Student: A leucine on a target loop sits right where the binder's first helix and long loop come together. The target is a HAD family hydrolase from Endozoicomonas, and the binder is a 66-residue minibinder.

The target sequence: MERKEYSLVVFDWDGTLIDSVPNIVTALAKAAESLGLPVLADEVYKGIIGLSLGEAITTLYPDLDEDRLVAYREAYRDFHLELEQQPSRPYPGVTQGLEFLKNTGIKMAVATGKRRAGLNRSMTANDYQSFFEASRTADDAHSKPHPMMLEQLLDEFHVTADQTLMVGDSGFDLAMAANAGIDSVGVTYGAQNKSNLKEYQPVHTVDSFDELIDWLGRH

The starting binder: MDPEVKAYLNIAEFYLKMAEEGRPPAFLSDDEDGQDAEAKAYNMVFNLKQARIALRAAREILEAQQ

Predicted structure:
Amino acid sequence: MERKEYSLVVFDWDGTLIDSVPNIVTALAKAAESLGLPVLADEVYKGIIGLSLGEAITTLYPDLDEDRLVAYREAYRDFHLELEQQPSRPYPGVTQGLEFLKNTGIKMAVATGKRRAGLNRSMTANDYQSFFEASRTADDAHSKPHPMMLEQLLDEFHVTADQTLMVGDSGFDLAMAANAGIDSVGVTYGAQNKSNLKEYQPVHTVDSFDELIDWLGRH
Amino acid sequence: MDPEVKAYLNIAEFYLKMAEEGRPPAFLSDDEDGQDAEAKAYNMVFNLKQARIALRAAREILEAQQ
């Protein structure tokens, strides 16, 4: 029986391993409420995470004058900083799944839009440093969806694209994988839902980390 | 107009503008430096897909309202 085996699994961090997207969404909603603006559905706020903050605000609330735009920006930053006082935790099943993968000999790496300092803090907070042999951050390469993060990891691990899997929760991750010629799995519990993830043609989508492990562990 | 439909239409229009300009994702930050022509091509394709996603969301709300 022919099954695809991967030698390297590359993970995004926020929204894939660490449940951190709610802080952003909550801060945007609280900022809107504080200014008496309509509070929109969480999925609307998730849809503008790819924009700059100023452009996200003007896209959602085009009638704001400059003073209220500044006020929204300041409110968002204050709420987000307040929410970040508690470190975000892994999604259910992530710690156990990473332990399983480590024990089966699959190599693991991170490709994240975070800066290096942010990744280091989150890894330390969760005691996750020993799982990952390498990482790429916003400080190391062109941002997603450029394939550079993955291309650098392929070179470092001496593996080919067909031996590698990208796991992510958004089009940033899945498009990056496609641009590198790498298979991807979308997780639906992060920033984007299943129908949105399918726009980027992952080889599979999973609704939990346990399902990812089951899918990989059909070995 | 339903404020969520209006928001999704505005999001779609803005992602189309980003696609025309080849602009990279900003992740609610203030800026990133410019990128070469190859990076702009990847950004264009990505932003077009994001625009389609926003339009689909708007359409789904309208269809649920009849």

Tutor: That is the target's Leu51. Every structure and binding effect we discuss is computed, not measured.

Student: Sort the binder substitution Phe14Val into one of three bins: stronger binder, weaker binder, or no change.

Tutor: Stronger, by prediction, so it becomes the best design so far. In the first helix, valine touches target Leu51 and Glu55 just as phenylalanine does, while binder Phe27 loses a backbone hydrogen bond to target Ile49. These contacts don't explain the gain.

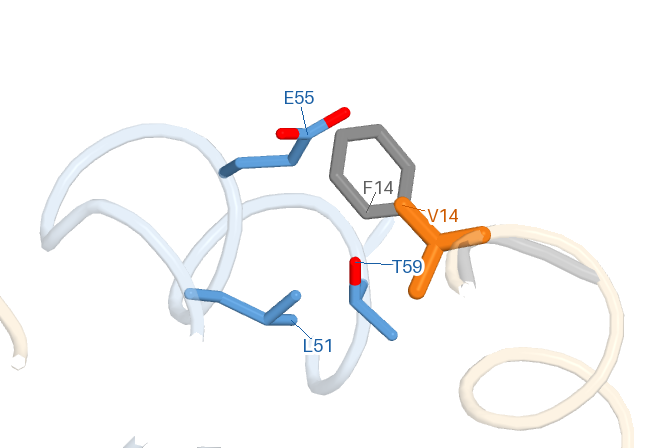
Phe14Val, with the old side chain gray, the new one orange, and target Leu51, Glu55 and Thr59 blue. In every panel, a dashed line is a polar contact in that particular model; a bond that most other predictions lack is treated as absent in the text.

Student: True or false: adding Phe27Tyr would boost affinity.

Tutor: False; predicted affinity stays level, so Phe27 remains. Either ring at this loop position rests on target Phe172. Tyrosine adds a hydrogen bond to the backbone of target Lys144, with no evident benefit.

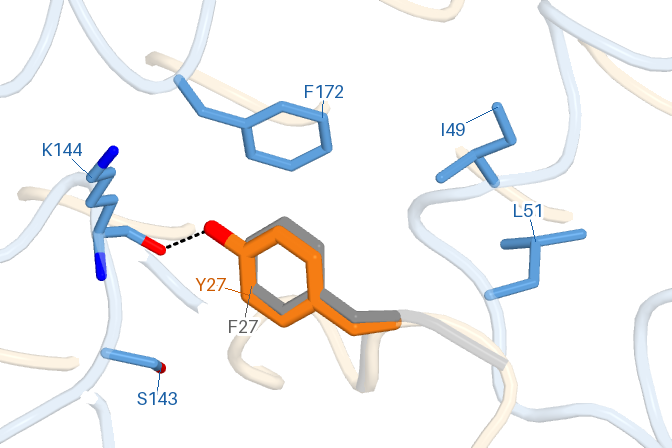
Phe27Tyr beside target Lys144 and Phe172.

Student: Does Phe27Leu improve binding?

Tutor: No, it's roughly neutral in the model. Leucine keeps the contact with target Phe172 and restores the backbone bond to Ile49, while binder Tyr15 bonds to target Gly50. An aromatic ring seems optional here.

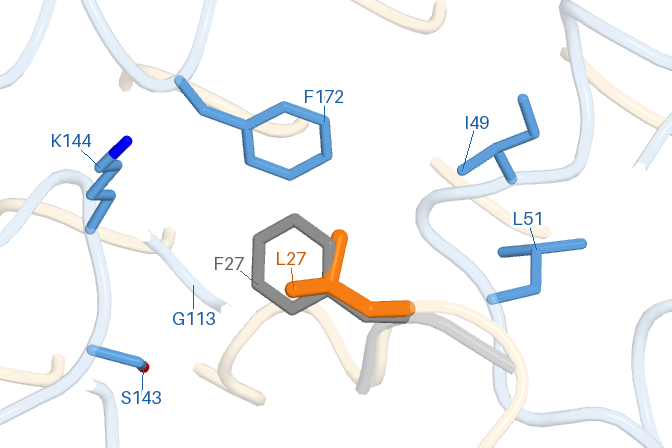
Phe27Leu near target Ile49, Leu51 and Phe172.

Student: Is the Gln50Asp mutant an upgrade or a downgrade?

Tutor: A predicted downgrade. Both side chains hydrogen-bond from the second helix to target Tyr200, so the contacts leave the drop unexplained.

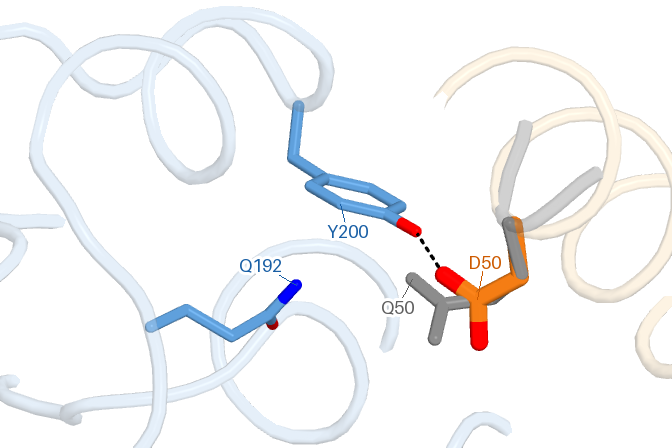
Gln50Asp with target Gln192 and Tyr200.

Student: Before I put Val14Gln on the order sheet, does it hurt binding?

Tutor: No, it's computed to be essentially neutral, and valine stays. Glutamine still leans on target Leu51 and now hydrogen-bonds to Glu55. Binder Tyr15 and Phe27 also gain bonds to the target's backbone, but extra hydrogen bonds need not pay, since polar groups give up water to form them.

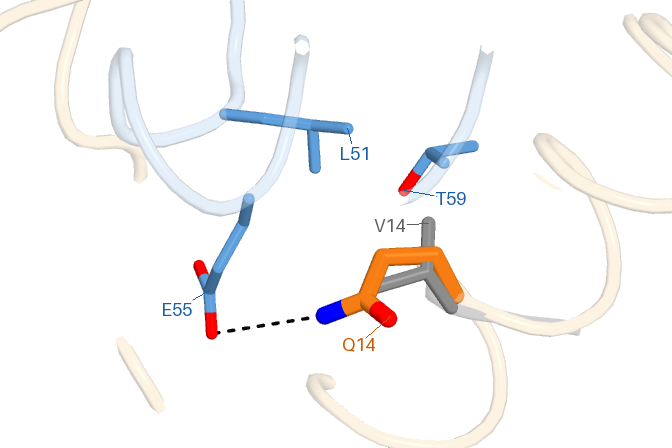
Val14Gln beside target Leu51, Glu55 and Thr59.

Student: Which bin for Glu4Asn: stronger, weaker or unchanged?

Tutor: Stronger, the prediction says, and it joins Val14 in the best design so far. Near the start of the first helix, asparagine keeps the hydrogen bond to target Ala41's backbone and the contact with Val44, though it no longer packs against Ala41. Binder Phe27 gains a backbone bond to target Gly50, and binder Ile11 leaves target Leu60. No single change clearly accounts for the improvement.

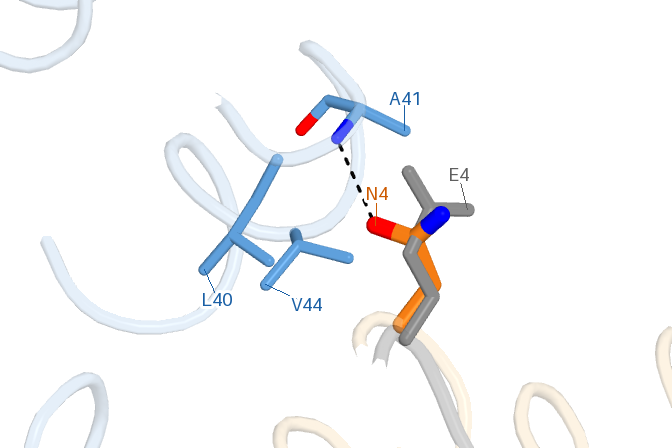
Glu4Asn with target Leu40, Ala41 and Val44.

Student: True or false: Ile53Met would raise affinity.

Tutor: False; modelled affinity holds steady. From the second helix, methionine lies against target Asn196, Glu199 and Tyr200, as isoleucine does, and apparently does the same job.

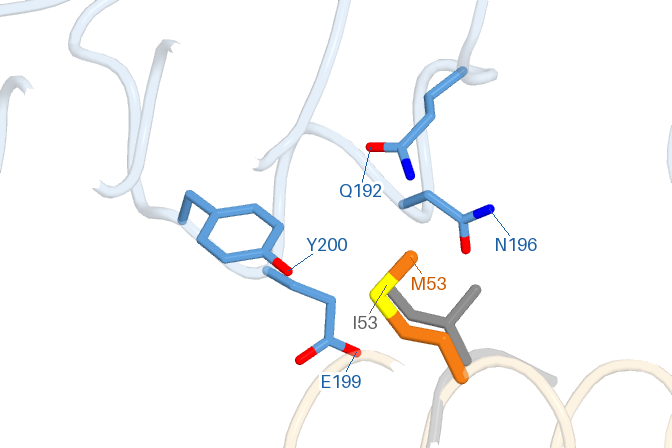
Ile53Met against target Asn196, Glu199 and Tyr200.

Student: Does Pro25Leu improve binding?

Tutor: No, it makes predicted binding far worse. This loop proline nestles against target Lys144, Pro145 and Phe172. Leucine keeps Phe172 but trades the others for target Gly50, and new contacts from binder Glu38 and Phe46 don't compensate. Proline's compact ring probably both fits this surface and stiffens the loop.

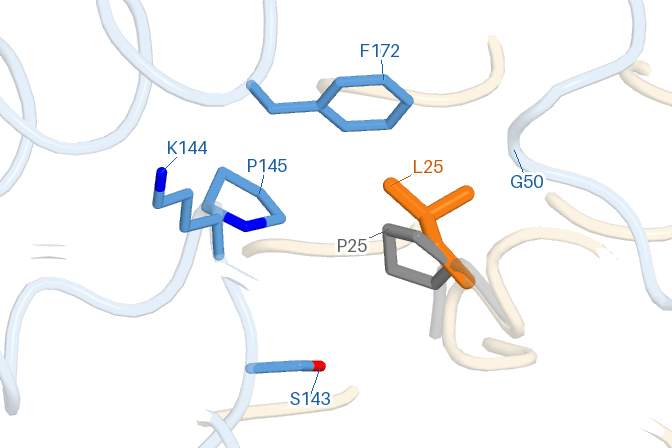
Pro25Leu among target Gly50, Lys144, Pro145 and Phe172.

Student: Is Asp33Glu an upgrade or a downgrade?

Tutor: A large predicted upgrade, carried forward with Asn4 and Val14. Aspartate at this loop position has no lasting contact with the target, whereas glutamate hydrogen-bonds to its His142 and to both the side chain and backbone of its Ser143. The charge is unchanged, so the extra methylene likely supplies the reach. Binder Pro25 and Phe46 also pick up target Gly50 and Ala175, respectively.

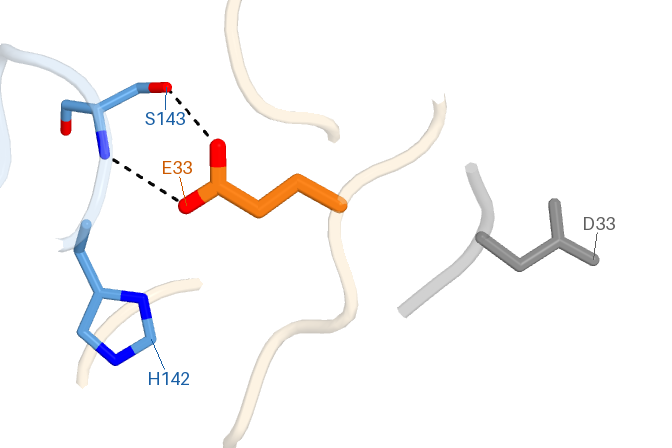
Asp33Glu near target His142 and Ser143, with the old binder laid onto the new pose.

Student: Before I order Glu33Ser, does it hurt?

Tutor: Yes, binding is expected to suffer. The bonds to target His142 and Ser143 vanish, although binder Val14 gains contact with target Thr59. Serine, like aspartate, seems too short to span the gap.

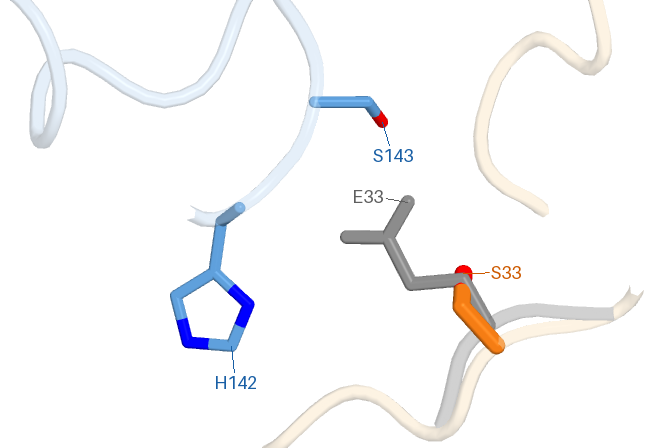
Glu33Ser with target His142 and Ser143.

Student: Sort Val14Ile: stronger, weaker or no change?

Tutor: No change in the prediction. Isoleucine stays on target Leu51 and touches Thr59 instead of Glu55, apparently an even trade.

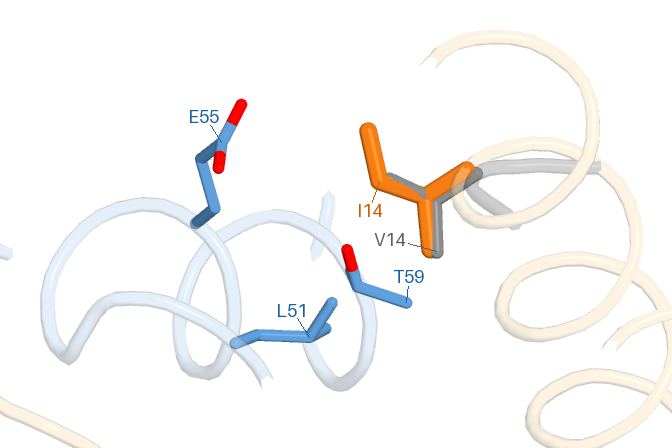
Val14Ile beside target Leu51, Glu55 and Thr59.

Student: True or false: Ala7Ser would boost affinity.

Tutor: False; computed affinity stays level. Either small residue in the first helix only grazes target Leu40, Val44 and Leu60, so the added hydroxyl probably has little to disturb.

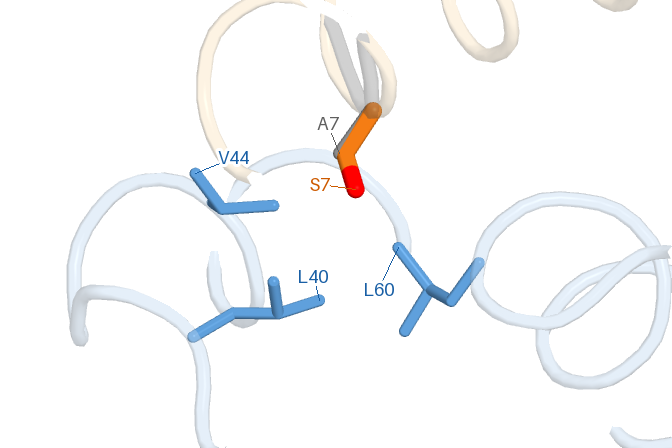
Ala7Ser near target Leu40, Val44 and Leu60.

Student: Does Leu28Glu improve binding?

Tutor: No, modelled binding gets worse. This loop leucine sits against target Ile48, Ile49 and Leu53, while its backbone pairs with those of target Ile49 and Leu51. Glutamate gives all that up for a backbone hydrogen bond to target Arg115. Binder residues 25 to 27 lose contacts too, though its Val14 and Asp31 gain some. A charge likely suits this hydrophobic patch poorly.

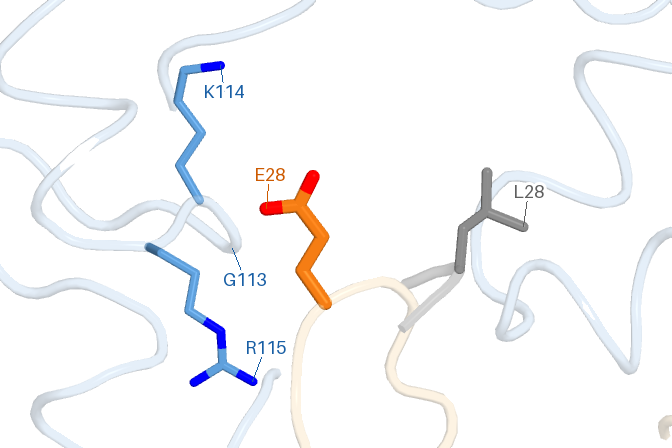
Leu28Glu near target Gly113, Lys114 and Arg115, with the old binder laid onto the new pose.

Student: Upgrade or downgrade for Ala7Trp?

Tutor: A downgrade, as predicted. Tryptophan presses on target Val44, Ile48, Thr59 and Leu60, far more than alanine reaches. But binder Asn4 loses its hold on target Ala41 and Val44, and binder Tyr8 stops packing against that valine. The bulky ring may pry the start of the helix away, outweighing new polar contacts from binder Glu33 and Asp36.

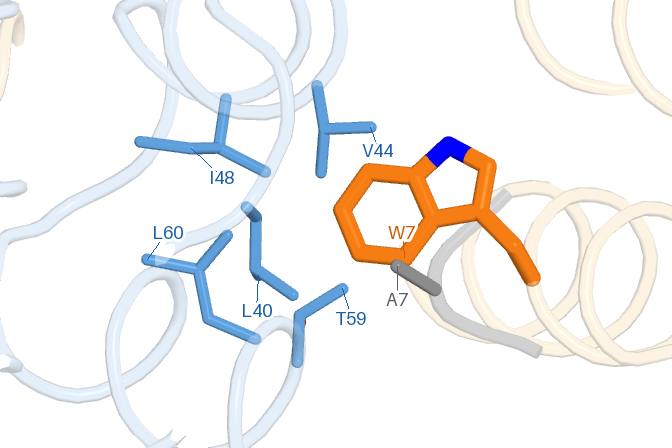
Ala7Trp among target Val44, Ile48, Thr59 and Leu60.

Student: Before Leu28Val goes on the order sheet, does it hurt binding?

Tutor: Yes, predicted binding suffers badly. Valine keeps none of leucine's packing or backbone bonds. Binder Ser29 also loses its backbone bond to target Leu53, and binder Asp30 its salt bridge to target Arg73. Being hydrophobic is apparently not enough: the shorter, beta-branched side chain may fail to seat the loop.

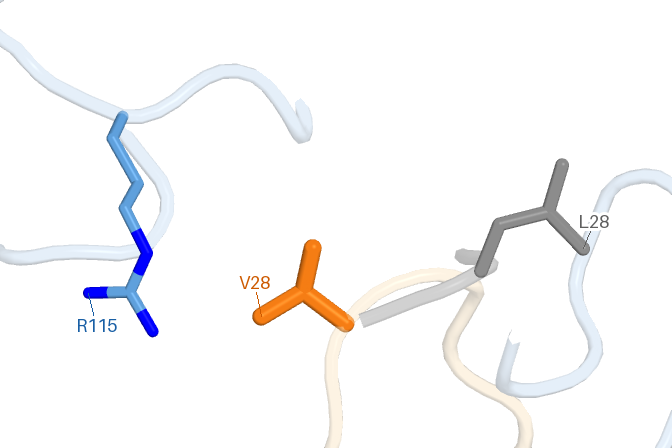
Leu28Val near target Arg115, with the old binder laid onto the new pose.

Student: Which bin does Gln50Glu fall into: stronger, weaker or no change?

Tutor: No change is expected. Glutamate keeps the hydrogen bond to target Tyr200 and adds one to Gln192, while binder Phe46 slips off target Ala175. Since this charge is tolerated, aspartate's trouble here may be its shorter length.

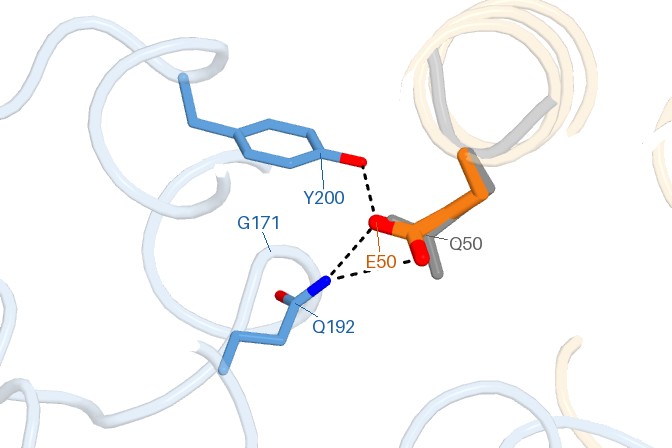
Gln50Glu with target Gly171, Gln192 and Tyr200.

Student: True or false: Ile53Leu would increase affinity.

Tutor: False; predicted affinity is about the same. Leucine covers target Asn196, Glu199 and Tyr200, like isoleucine and methionine, suggesting that exact shape matters little here.

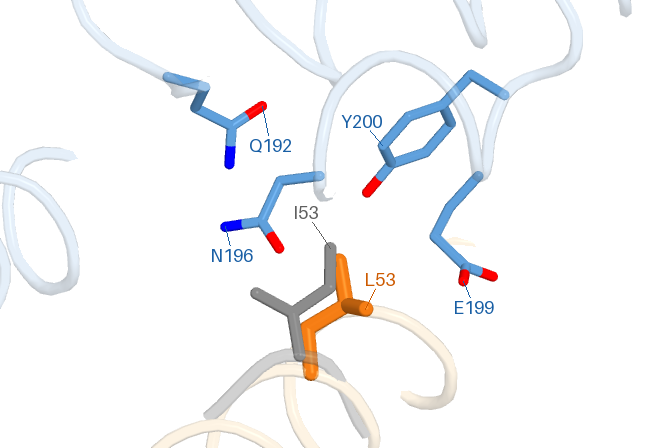
Ile53Leu against target Asn196, Glu199 and Tyr200.

Student: Which design is best overall?

Tutor: The one combining Glu4Asn, Phe14Val and Asp33Glu, which is predicted to bind far better than the start, with a confidently modelled interface.

Its sequence: MDPNVKAYLNIAEVYLKMAEEGRPPAFLSDDEEGQDAEAKAYNMVFNLKQARIALRAAREILEAQQ

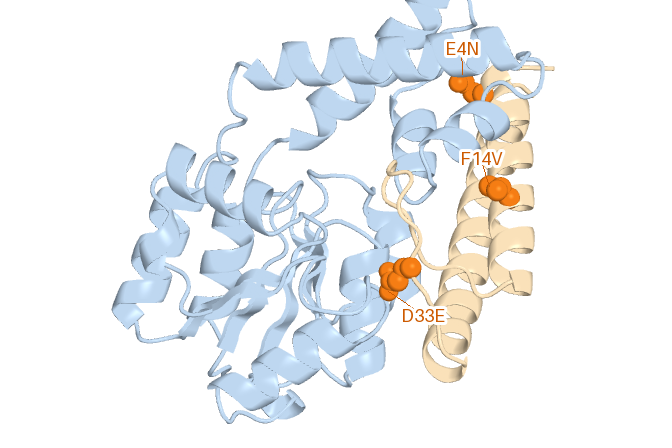
The whole complex, with the target pale blue, the binder pale orange, and binder Asn4, Val14 and Glu33 as orange spheres.

Student: So what does this target want from a binder?

Tutor: The predictions favor a closely fitted binder loop: proline at 25 against target Pro145 and Phe172, leucine at 28 on the hydrophobic patch around target Ile49, and glutamate at 33 reaching target His142 and Ser143. Position 27 accepts phenylalanine, tyrosine or leucine.

On the binder's helices, they favor asparagine over glutamate at 4, a small residue at 7, and valine, isoleucine or glutamine over phenylalanine at 14. Position 50 takes glutamine or glutamate, and 53 a medium-sized hydrophobic residue. Binder Tyr42 and Phe46 supply aromatic packing, and its Arg52 and Arg56 form salt bridges with target Glu199, though no mutant tests them.

The models argue against bulk at 7, shorter side chains at 33 or 50, and glutamate at 28, and most strongly against leucine at 25 or valine at 28.